Refining a nanobody against a winged helix-turn-helix protein

The target is a winged helix-turn-helix domain-containing protein from Natroniella, and the sequence here may represent just one domain of it. The site is a largely helical surface, bordered by loop residues, that mixes hydrophobic and charged side chains.

Target sequence: MKLNYKIWLENEQGERVMGKGLLALLSFIDQTGSINKAAKELEMSYRAAWGKLNKAEEELGYDLIERRSGGRGGGGSRLTEKGNNLLDKFNKFSKKVDQELNIMFLDFFDR

Starting nanobody: EVQLVESGGGVVQPGGSLRLSCVASRITYSMDYMAWYRQTPGNQRDWLATIMRSGRSSYADSVKGRFTVSRDNAKNTVYLQMNSLRPEDTALYYCRDIVYQYWGQGTLVTVSS

Modelled complex:
Amino acid sequence: MKLNYKIWLENEQGERVMGKGLLALLSFIDQTGSINKAAKELEMSYRAAWGKLNKAEEELGYDLIERRSGGRGGGGSRLTEKGNNLLDKFNKFSKKVDQELNIMFLDFFDR
Amino acid sequence: EVQLVESGGGVVQPGGSLRLSCVASRITYSMDYMAWYRQTPGNQRDWLATIMRSGRSSYADSVKGRFTVSRDNAKNTVYLQMNSLRPEDTALYYCRDIVYQYWGQGTLVTVSS
Repeated sequence: MKLNYKIWLENEQGERVMGKGLLALLSFIDQTGSINKAAKELEMSYRAAWGKLNKAEEELGYDLIERRSGGRGGGGSRLTEKGNNLLDKFNKFSKKVDQELNIMFLDFFDR
Repeated sequence: EVQLVESGGGVVQPGGSLRLSCVASRITYSMDYMAWYRQTPGNQRDWLATIMRSGRSSYADSVKGRFTVSRDNAKNTVYLQMNSLRPEDTALYYCRDIVYQYWGQGTLVTVSS
């Protein structure tokens, strides 16, 4: 028997602002410097990736991806400072939840 | 606390095949977003493939059609089947958990005649 669960964060209006899918997207963006590459790595369209980011930014009230006015060709993407902080916090939070749930699962179901 | 351990690397002739494994140390650990990378000396790690818990996957153009990623959830294992290997596939191969950002130690694949 193996534990599976979902966890996500919501704003006060009940809209999802963070979950494992967004975490994975931000992680790939951080690694590659490119939303287009990150989208491909997660088998999603570029449009879908931006949709997920824009929705998250709208619900959070701050940018996750740096914006550059009049930008250079190449259009590299970087997480904002707040984006990196959110990624780090949710990563650490997710690890802790996973560890605690594993302990509880074994205590209740593993003999 | 989870450790990822790659295995299955070795020396193979061009055109040959290898199957890499990535095993997680804890059987209750879920592998929601797992990826394979490779690295040659002096270069950054290159993404090769992603596999999700559902089995849905994505591939880099450089390996599409030759490499197949798969998983066995009961064994907390993901696999990379590498076919039609070429000398340019020579690299250190890593698995990575994207959500928790774990990396394995790597397994070396050498393709030479």

Residues are numbered sequentially along each chain, not by an antibody scheme. Every structure and binding effect described here is a prediction from computation, not a measurement. Each mutant is built from the running best and compared with it, and replacements are always in the binder.

1. Ser58Tyr with Tyr59Arg, both in CDR2, is predicted to destabilize the complex severely. Ser58 hydrogen-bonds to the backbone of target Lys40 and lies against target Glu43, while Tyr59 only grazes Lys40. The mutant cannot be placed reliably on the target. A ring may not fit where serine sits, or arginine may repel the lysine.

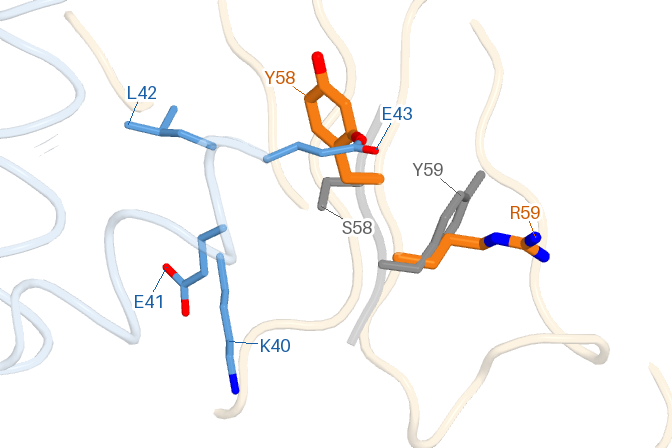
Ser58Tyr and Tyr59Arg near target Lys40 to Glu43, with old side chains gray, new ones orange and target residues blue. Here and below, any dashes link polar atoms that lie close in one sampled model; the text follows the consensus of the predictions, so the two can differ.

2. Thr28Trp in CDR1 and Val99Phe in CDR3 are together predicted to diminish binding sharply. Thr28 hydrogen-bonds to target Asn102 and touches target Phe105, while Val99 rests against target Lys20 and Leu23. No trustworthy binding mode emerges. Both replacements put large rings where small side chains already meet the target, so crowding is plausible.

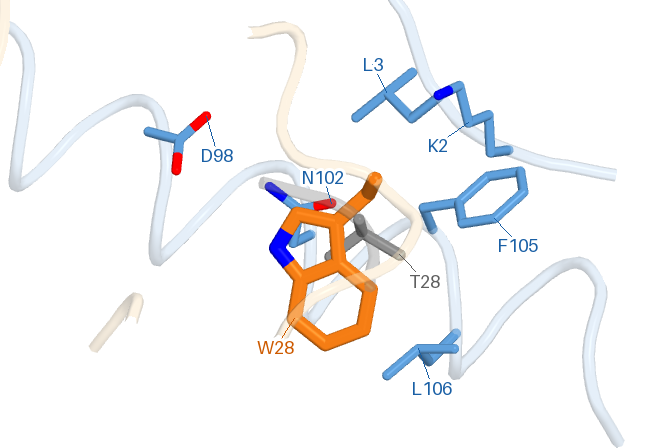
Thr28Trp with target Leu3, Asp98, Asn102 and Phe105.

3. Combining Tyr33Gln in CDR1 with Ser57Tyr in CDR2 is predicted to destabilize the complex greatly. The Tyr33 ring covers target Lys20, Gly21, Ala24 and Leu42, whereas Ser57 is peripheral. The mutant's placement is uncertain, but flexible, polar glutamine seems a poor substitute on this mostly nonpolar patch.

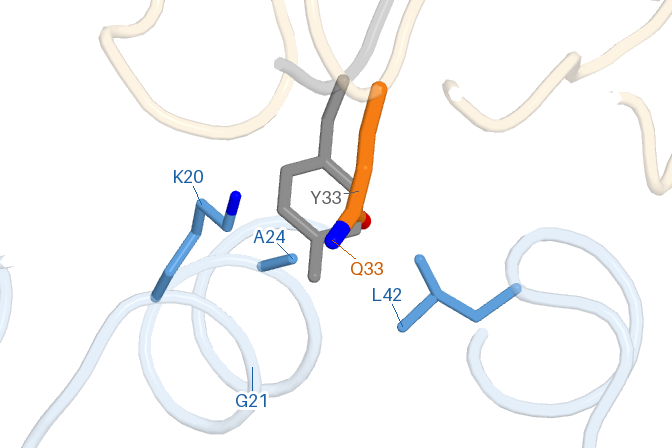
Tyr33Gln with target Lys20, Gly21, Ala24 and Leu42.

4. With Ser57Thr and Val99Leu, predicted binding is essentially unchanged. Threonine skims target Glu43 as serine does. Leu99 keeps target Lys20 and Leu23 and adds Ala24, but loses the backbone hydrogen bond to Asn91. Binder Arg56 also loses its salt bridge to Glu43, so gains and losses may cancel. The starting design remains the running best.

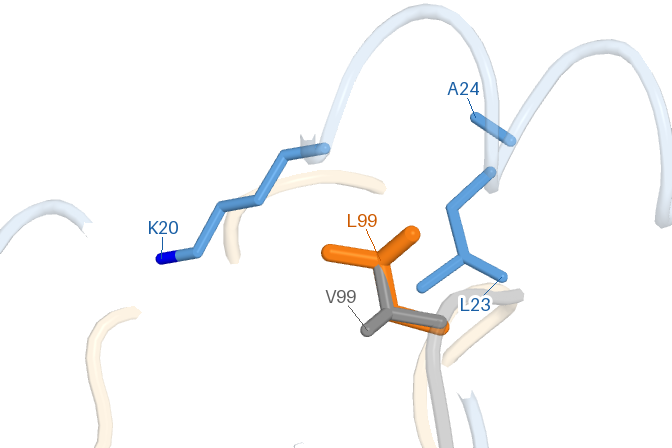
Val99Leu with target Lys20, Leu23 and Ala24.

5. Thr28Leu, Met31Leu, Arg56Ser and Ser57Thr leave the predicted stability of the complex about where it is, and are not kept. Leu28 still touches target Asn102 and Phe105, without the hydrogen bond, and position 31 has no lasting contact either way. Ser56 gives up the salt bridge to target Glu43, which gains a hydrogen bond from binder Ser58. Neither lost polar interaction appears essential.

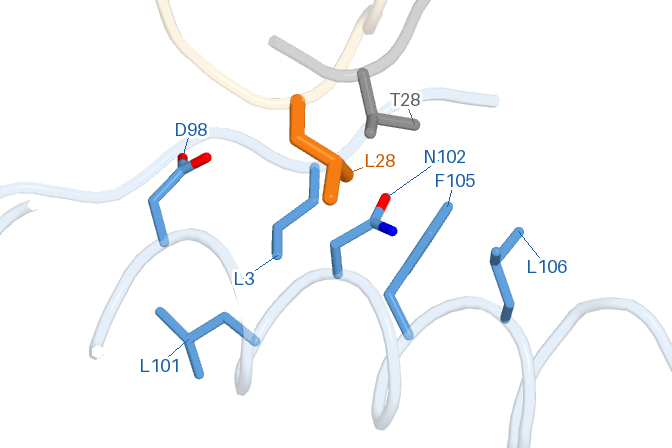
Thr28Leu with target Leu3, Asn102, Phe105 and Leu106.

6. The CDR1 pair Ser30Asp and Tyr33Gln is predicted to diminish binding drastically. Ser30 only brushes target Lys20, and although aspartate could in principle pair with that lysine, no dependable complex is modelled. Sharing Tyr33Gln with mutant 3 strengthens the suspicion that the ring matters, without isolating it.

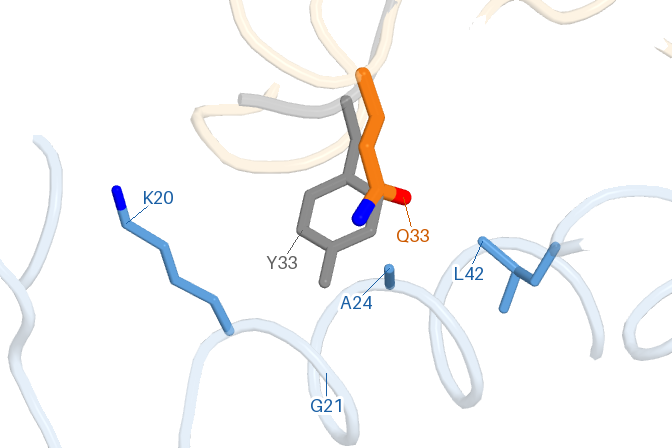
Tyr33Gln beside target Lys20, Gly21, Ala24 and Leu42.

7. Asp32Leu plus Ser57Arg is predicted to destabilize the complex substantially. Asp32, in CDR1, forms a salt bridge with target Lys20, which leucine cannot do. Leaving that charge unpaired is a reasonable explanation, but the mutant has no reliable placement and Arg57 could contribute.

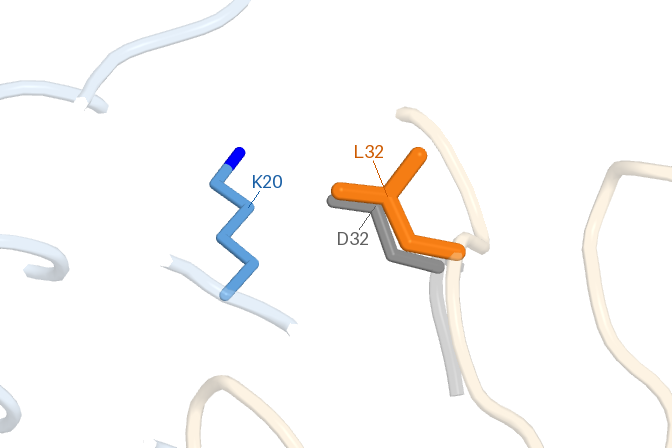
Asp32Leu with target Lys20.

8. For Arg26Lys in CDR1 with Tyr100Asp in CDR3, the prediction is greatly diminished binding. Arg26 makes a salt bridge to target Asp98, and Tyr100 lies along target Ser94 and Lys95. The new arrangement is unresolved. Lysine preserves the positive charge, while aspartate removes a broad surface and brings negative charge near Asp98, making it the likelier cause.

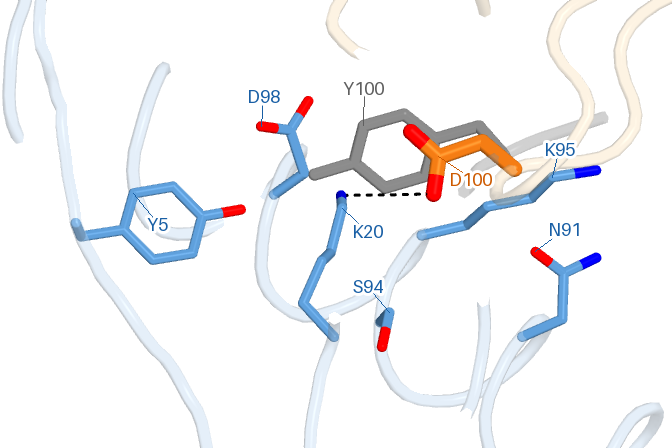
Tyr100Asp with target Asn91, Ser94, Lys95 and Asp98.

9. Asp32Trp together with Ser58Tyr is predicted to destabilize the complex badly. Bulky aromatics displace both the salt-bridge partner of target Lys20 and the serine bonded to the backbone of target Lys40. Again no convincing binding mode appears, and either loss could be responsible.

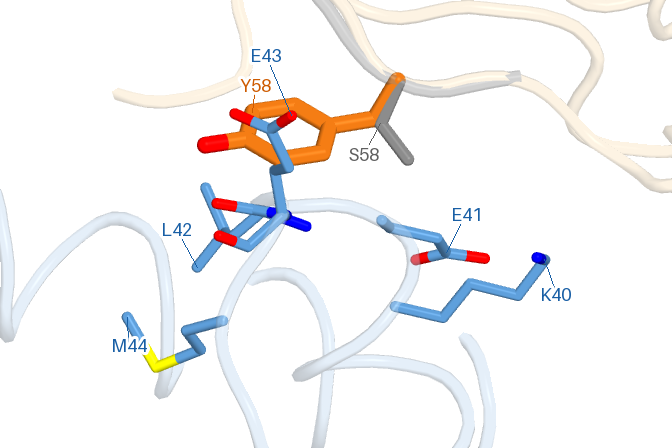
Ser58Tyr near target Lys40 to Met44, with the mutant laid onto the earlier design's pose.

10. Met52Leu, Arg56Ser, Ser57Thr and Ser58Asn, all in CDR2, are predicted to diminish binding steeply. The mutant's position on the target is undetermined. Since mutant 5 tolerates the middle two replacements, suspicion falls on Met52, which touches target Leu42, and Ser58. Branched leucine or larger asparagine may fit poorly against this stretch of the target.

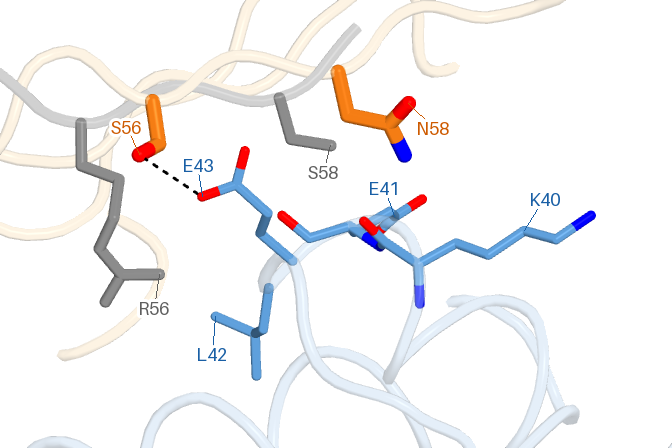
Ser58Asn and Arg56Ser with target Lys40 to Glu43.

11. Arg26Phe with Tyr102Gln in CDR3 is predicted to stabilize the complex, and becomes the running best. Phe26 trades the salt bridge for contact with target Asp98 and Gln99, while Gln102 retains little of tyrosine's contact with target Lys95. Binder Ile27 now meets target Asn102, as Thr28 loses its hydrogen bond there. Exposed salt bridges often contribute little, so CDR1 may profit from the exchange, though the credit belongs to the pair.

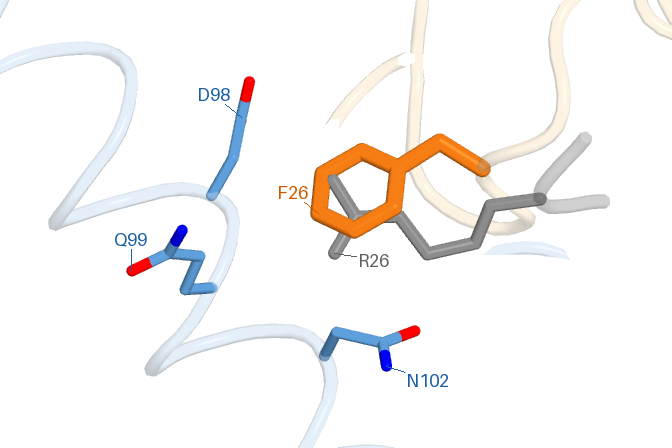
Arg26Phe with target Asp98, Gln99 and Asn102.

12. Ile27Thr, Tyr33Arg, Ser57Glu and Tyr59Arg are jointly predicted to destabilize the complex severely. Ile27 rests against target Asn102 and Leu106, and threonine offers less nonpolar surface. The other three put like charges near target Lys20, Glu43 and Lys40, respectively. With no credible placement to inspect, these remain competing explanations.

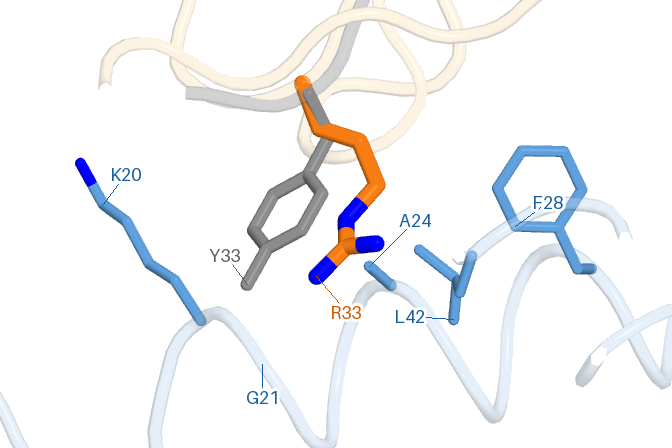
Tyr33Arg near target Lys20, Ala24, Phe28 and Leu42, with the mutant laid onto the earlier design's pose.

13. Phe26Tyr and Tyr29His in CDR1 make no appreciable difference to predicted binding, so mutant 11 stays the running best. Tyr26 makes only glancing contact with target Lys95 and Gln99, and His29 drops a faint contact with target Lys2. Binder Tyr37 also leaves target Gln31. These contacts seem to carry little weight here.

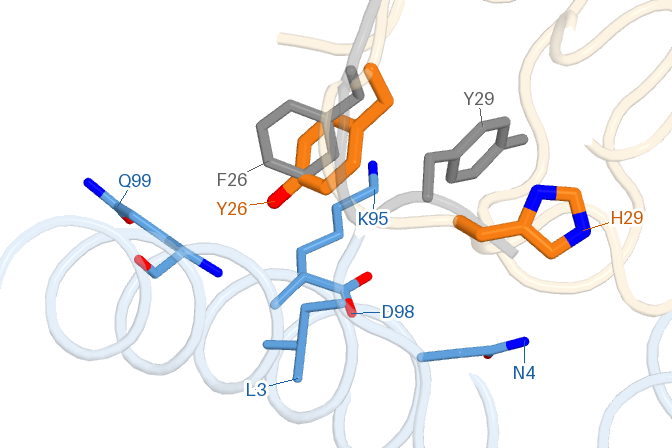
Phe26Tyr and Tyr29His with target Leu3, Asn4, Lys95, Asp98 and Gln99.

14. Phe26Tyr with Val99Pro is predicted to diminish binding greatly. Tyr26 again sits loosely. Pro99 keeps target Leu23 and the backbone hydrogen bond to Asn91 but loses Lys20, while binder Tyr29 gains target Tyr5 and Lys20. These shifts hardly explain so large a drop. As mutant 13 tolerates Tyr26, proline's rigid backbone may be straining this version of CDR3.

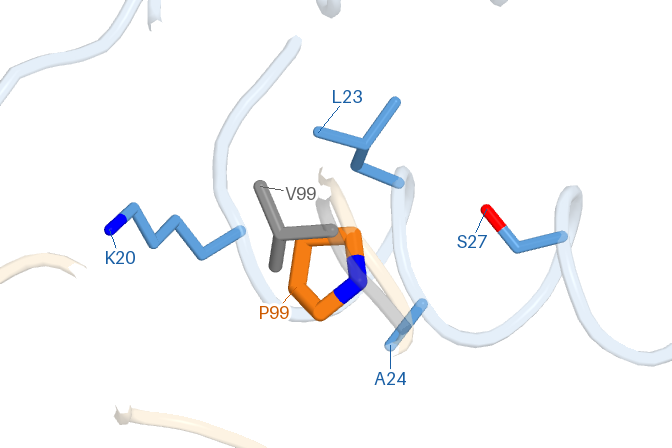
Val99Pro with target Lys20, Leu23, Ala24 and Ser27.

15. Phe26Tyr, Ile98Val, Val99Pro and Tyr100Leu together are predicted to boost binding, giving a new running best. Val98 keeps isoleucine's contacts with target Ala24, Ser27 and Phe28, and Pro99 sits against Ala24. Leu100 still touches target Lys95 but sheds tyrosine's hydrogen bonds. Tyr26 only skims target Asp98, yet binder Thr28 gains target Tyr5, and Tyr29 and Ser30 engage Lys20. Binder Tyr37 and Arg96 let go of target Gln31. Only Ile98Val and Tyr100Leu separate this from mutant 14, so one or both reverse the outcome, perhaps because smaller neighbours let the proline-containing loop settle.

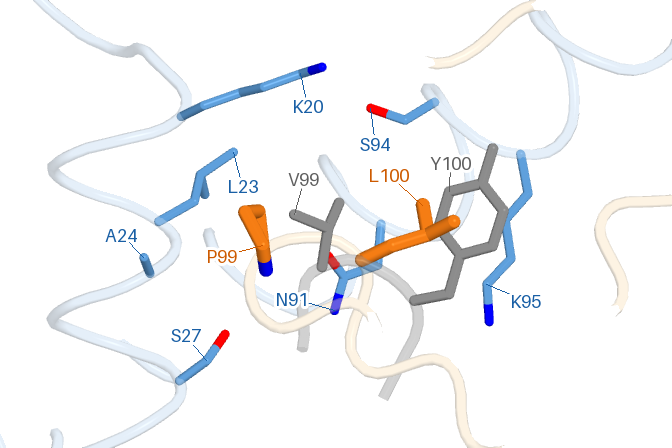
Val99Pro and Tyr100Leu with target Lys20, Leu23, Ala24, Asn91 and Lys95.

16. Tyr26Thr plus Ser30Lys is predicted to destabilize the complex. Thr26 has no steady contact, and Lys30 bonds to target Asn4 in place of serine's hydrogen bond to target Lys20. Binder Tyr29 and Asp32 also lose their contact and salt bridge with Lys20, and Thr28 leaves target Tyr5, although Leu100 gains target Asn91. A new positive charge may be disrupting the cluster around Lys20.

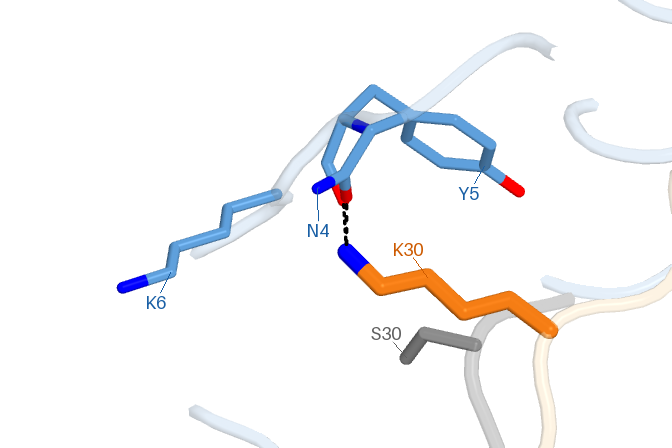
Ser30Lys with target Asn4, Tyr5 and Lys6, with the old binder laid onto the new pose.

17. Thr28Ala with Arg56Pro is predicted to boost binding and takes over as the running best. Ala28 keeps contact with target Leu3 and Tyr5 without threonine's hydrogen bond to Asp98. Pro56 lies against target Glu43, where arginine bonds to the backbone. Binder Val2 gains target Lys95, and Arg96 hydrogen-bonds to target Ser27. A closer CDR1 fit or a stiffer CDR2 could explain the gain, but the two cannot be separated.

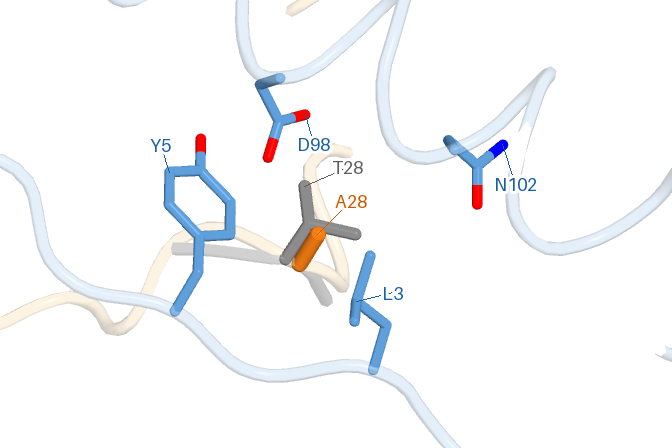
Thr28Ala with target Leu3, Tyr5, Asp98 and Asn102.

18. Pro99Asn and Gln101Tyr in CDR3 are predicted to diminish binding sharply. In the running best, Pro99 nestles against target Lys20, Leu23 and Ala24, while Gln101 touches target Ser27 and Leu87 and hydrogen-bonds to Asp30 and Asn91. Asn99 bonds to the backbone of target Lys20 and Ala24, but Tyr101 makes only marginal contacts. Binder Val2, Ala28 and Tyr29 lose interactions, while Ser58 and Leu100 gain some. Losing proline's nonpolar fit or glutamine's hydrogen bonds probably outweighs those gains.

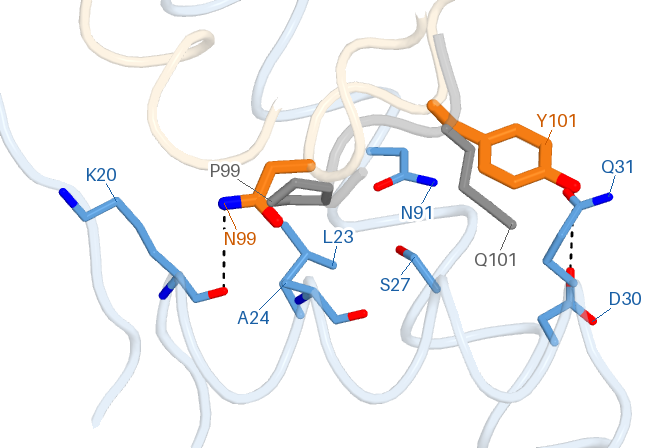
Pro99Asn and Gln101Tyr with target Lys20, Leu23, Ala24, Asp30 and Asn91.

The best design overall is mutant 17, which carries Arg26Tyr, Thr28Ala, Arg56Pro, Ile98Val, Val99Pro, Tyr100Leu and Tyr102Gln relative to the start. It is predicted to bind far better than the starting nanobody, and its interface is modelled with confidence.

Final sequence: EVQLVESGGGVVQPGGSLRLSCVASYIAYSMDYMAWYRQTPGNQRDWLATIMRSGPSSYADSVKGRFTVSRDNAKNTVYLQMNSLRPEDTALYYCRDVPLQQWGQGTLVTVSS

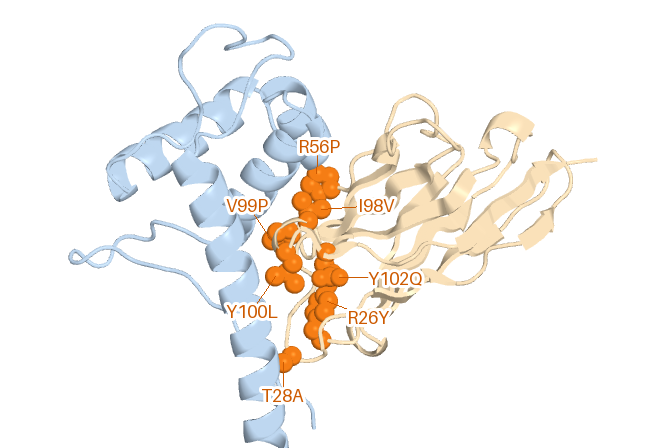
The final complex, with the target pale blue, the binder pale orange and side chains that differ from the start as orange spheres.

The predictions favor a binder that covers target Leu23, Ala24, Phe28 and Leu42 with well-fitting nonpolar surface: the Tyr33 ring, Met52 and compact CDR3 residues. Val98, Pro99 and Leu100 work as a set, and proline fares poorly between the original neighbours. Target Lys20 is best served by acidic Asp32, supported by Tyr29 and Ser30. Binder Gln101 supplies hydrogen bonds to target Asp30 and Asn91, and small, polar Ser58 does the same for target Lys40 and Glu43. Alanine at binder position 28 suffices against target Leu3 and Tyr5, and the starting salt bridges from Arg26 and Arg56 are dispensable.

Because replacements always come in groups, the cautions are inferences. The predictions argue against larger side chains at binder position 58, aromatics at both 28 and 99, removal of the ring at 33 or the acid at 32, aspartate at 100, and new positive charge beside target Lys20 or Lys40.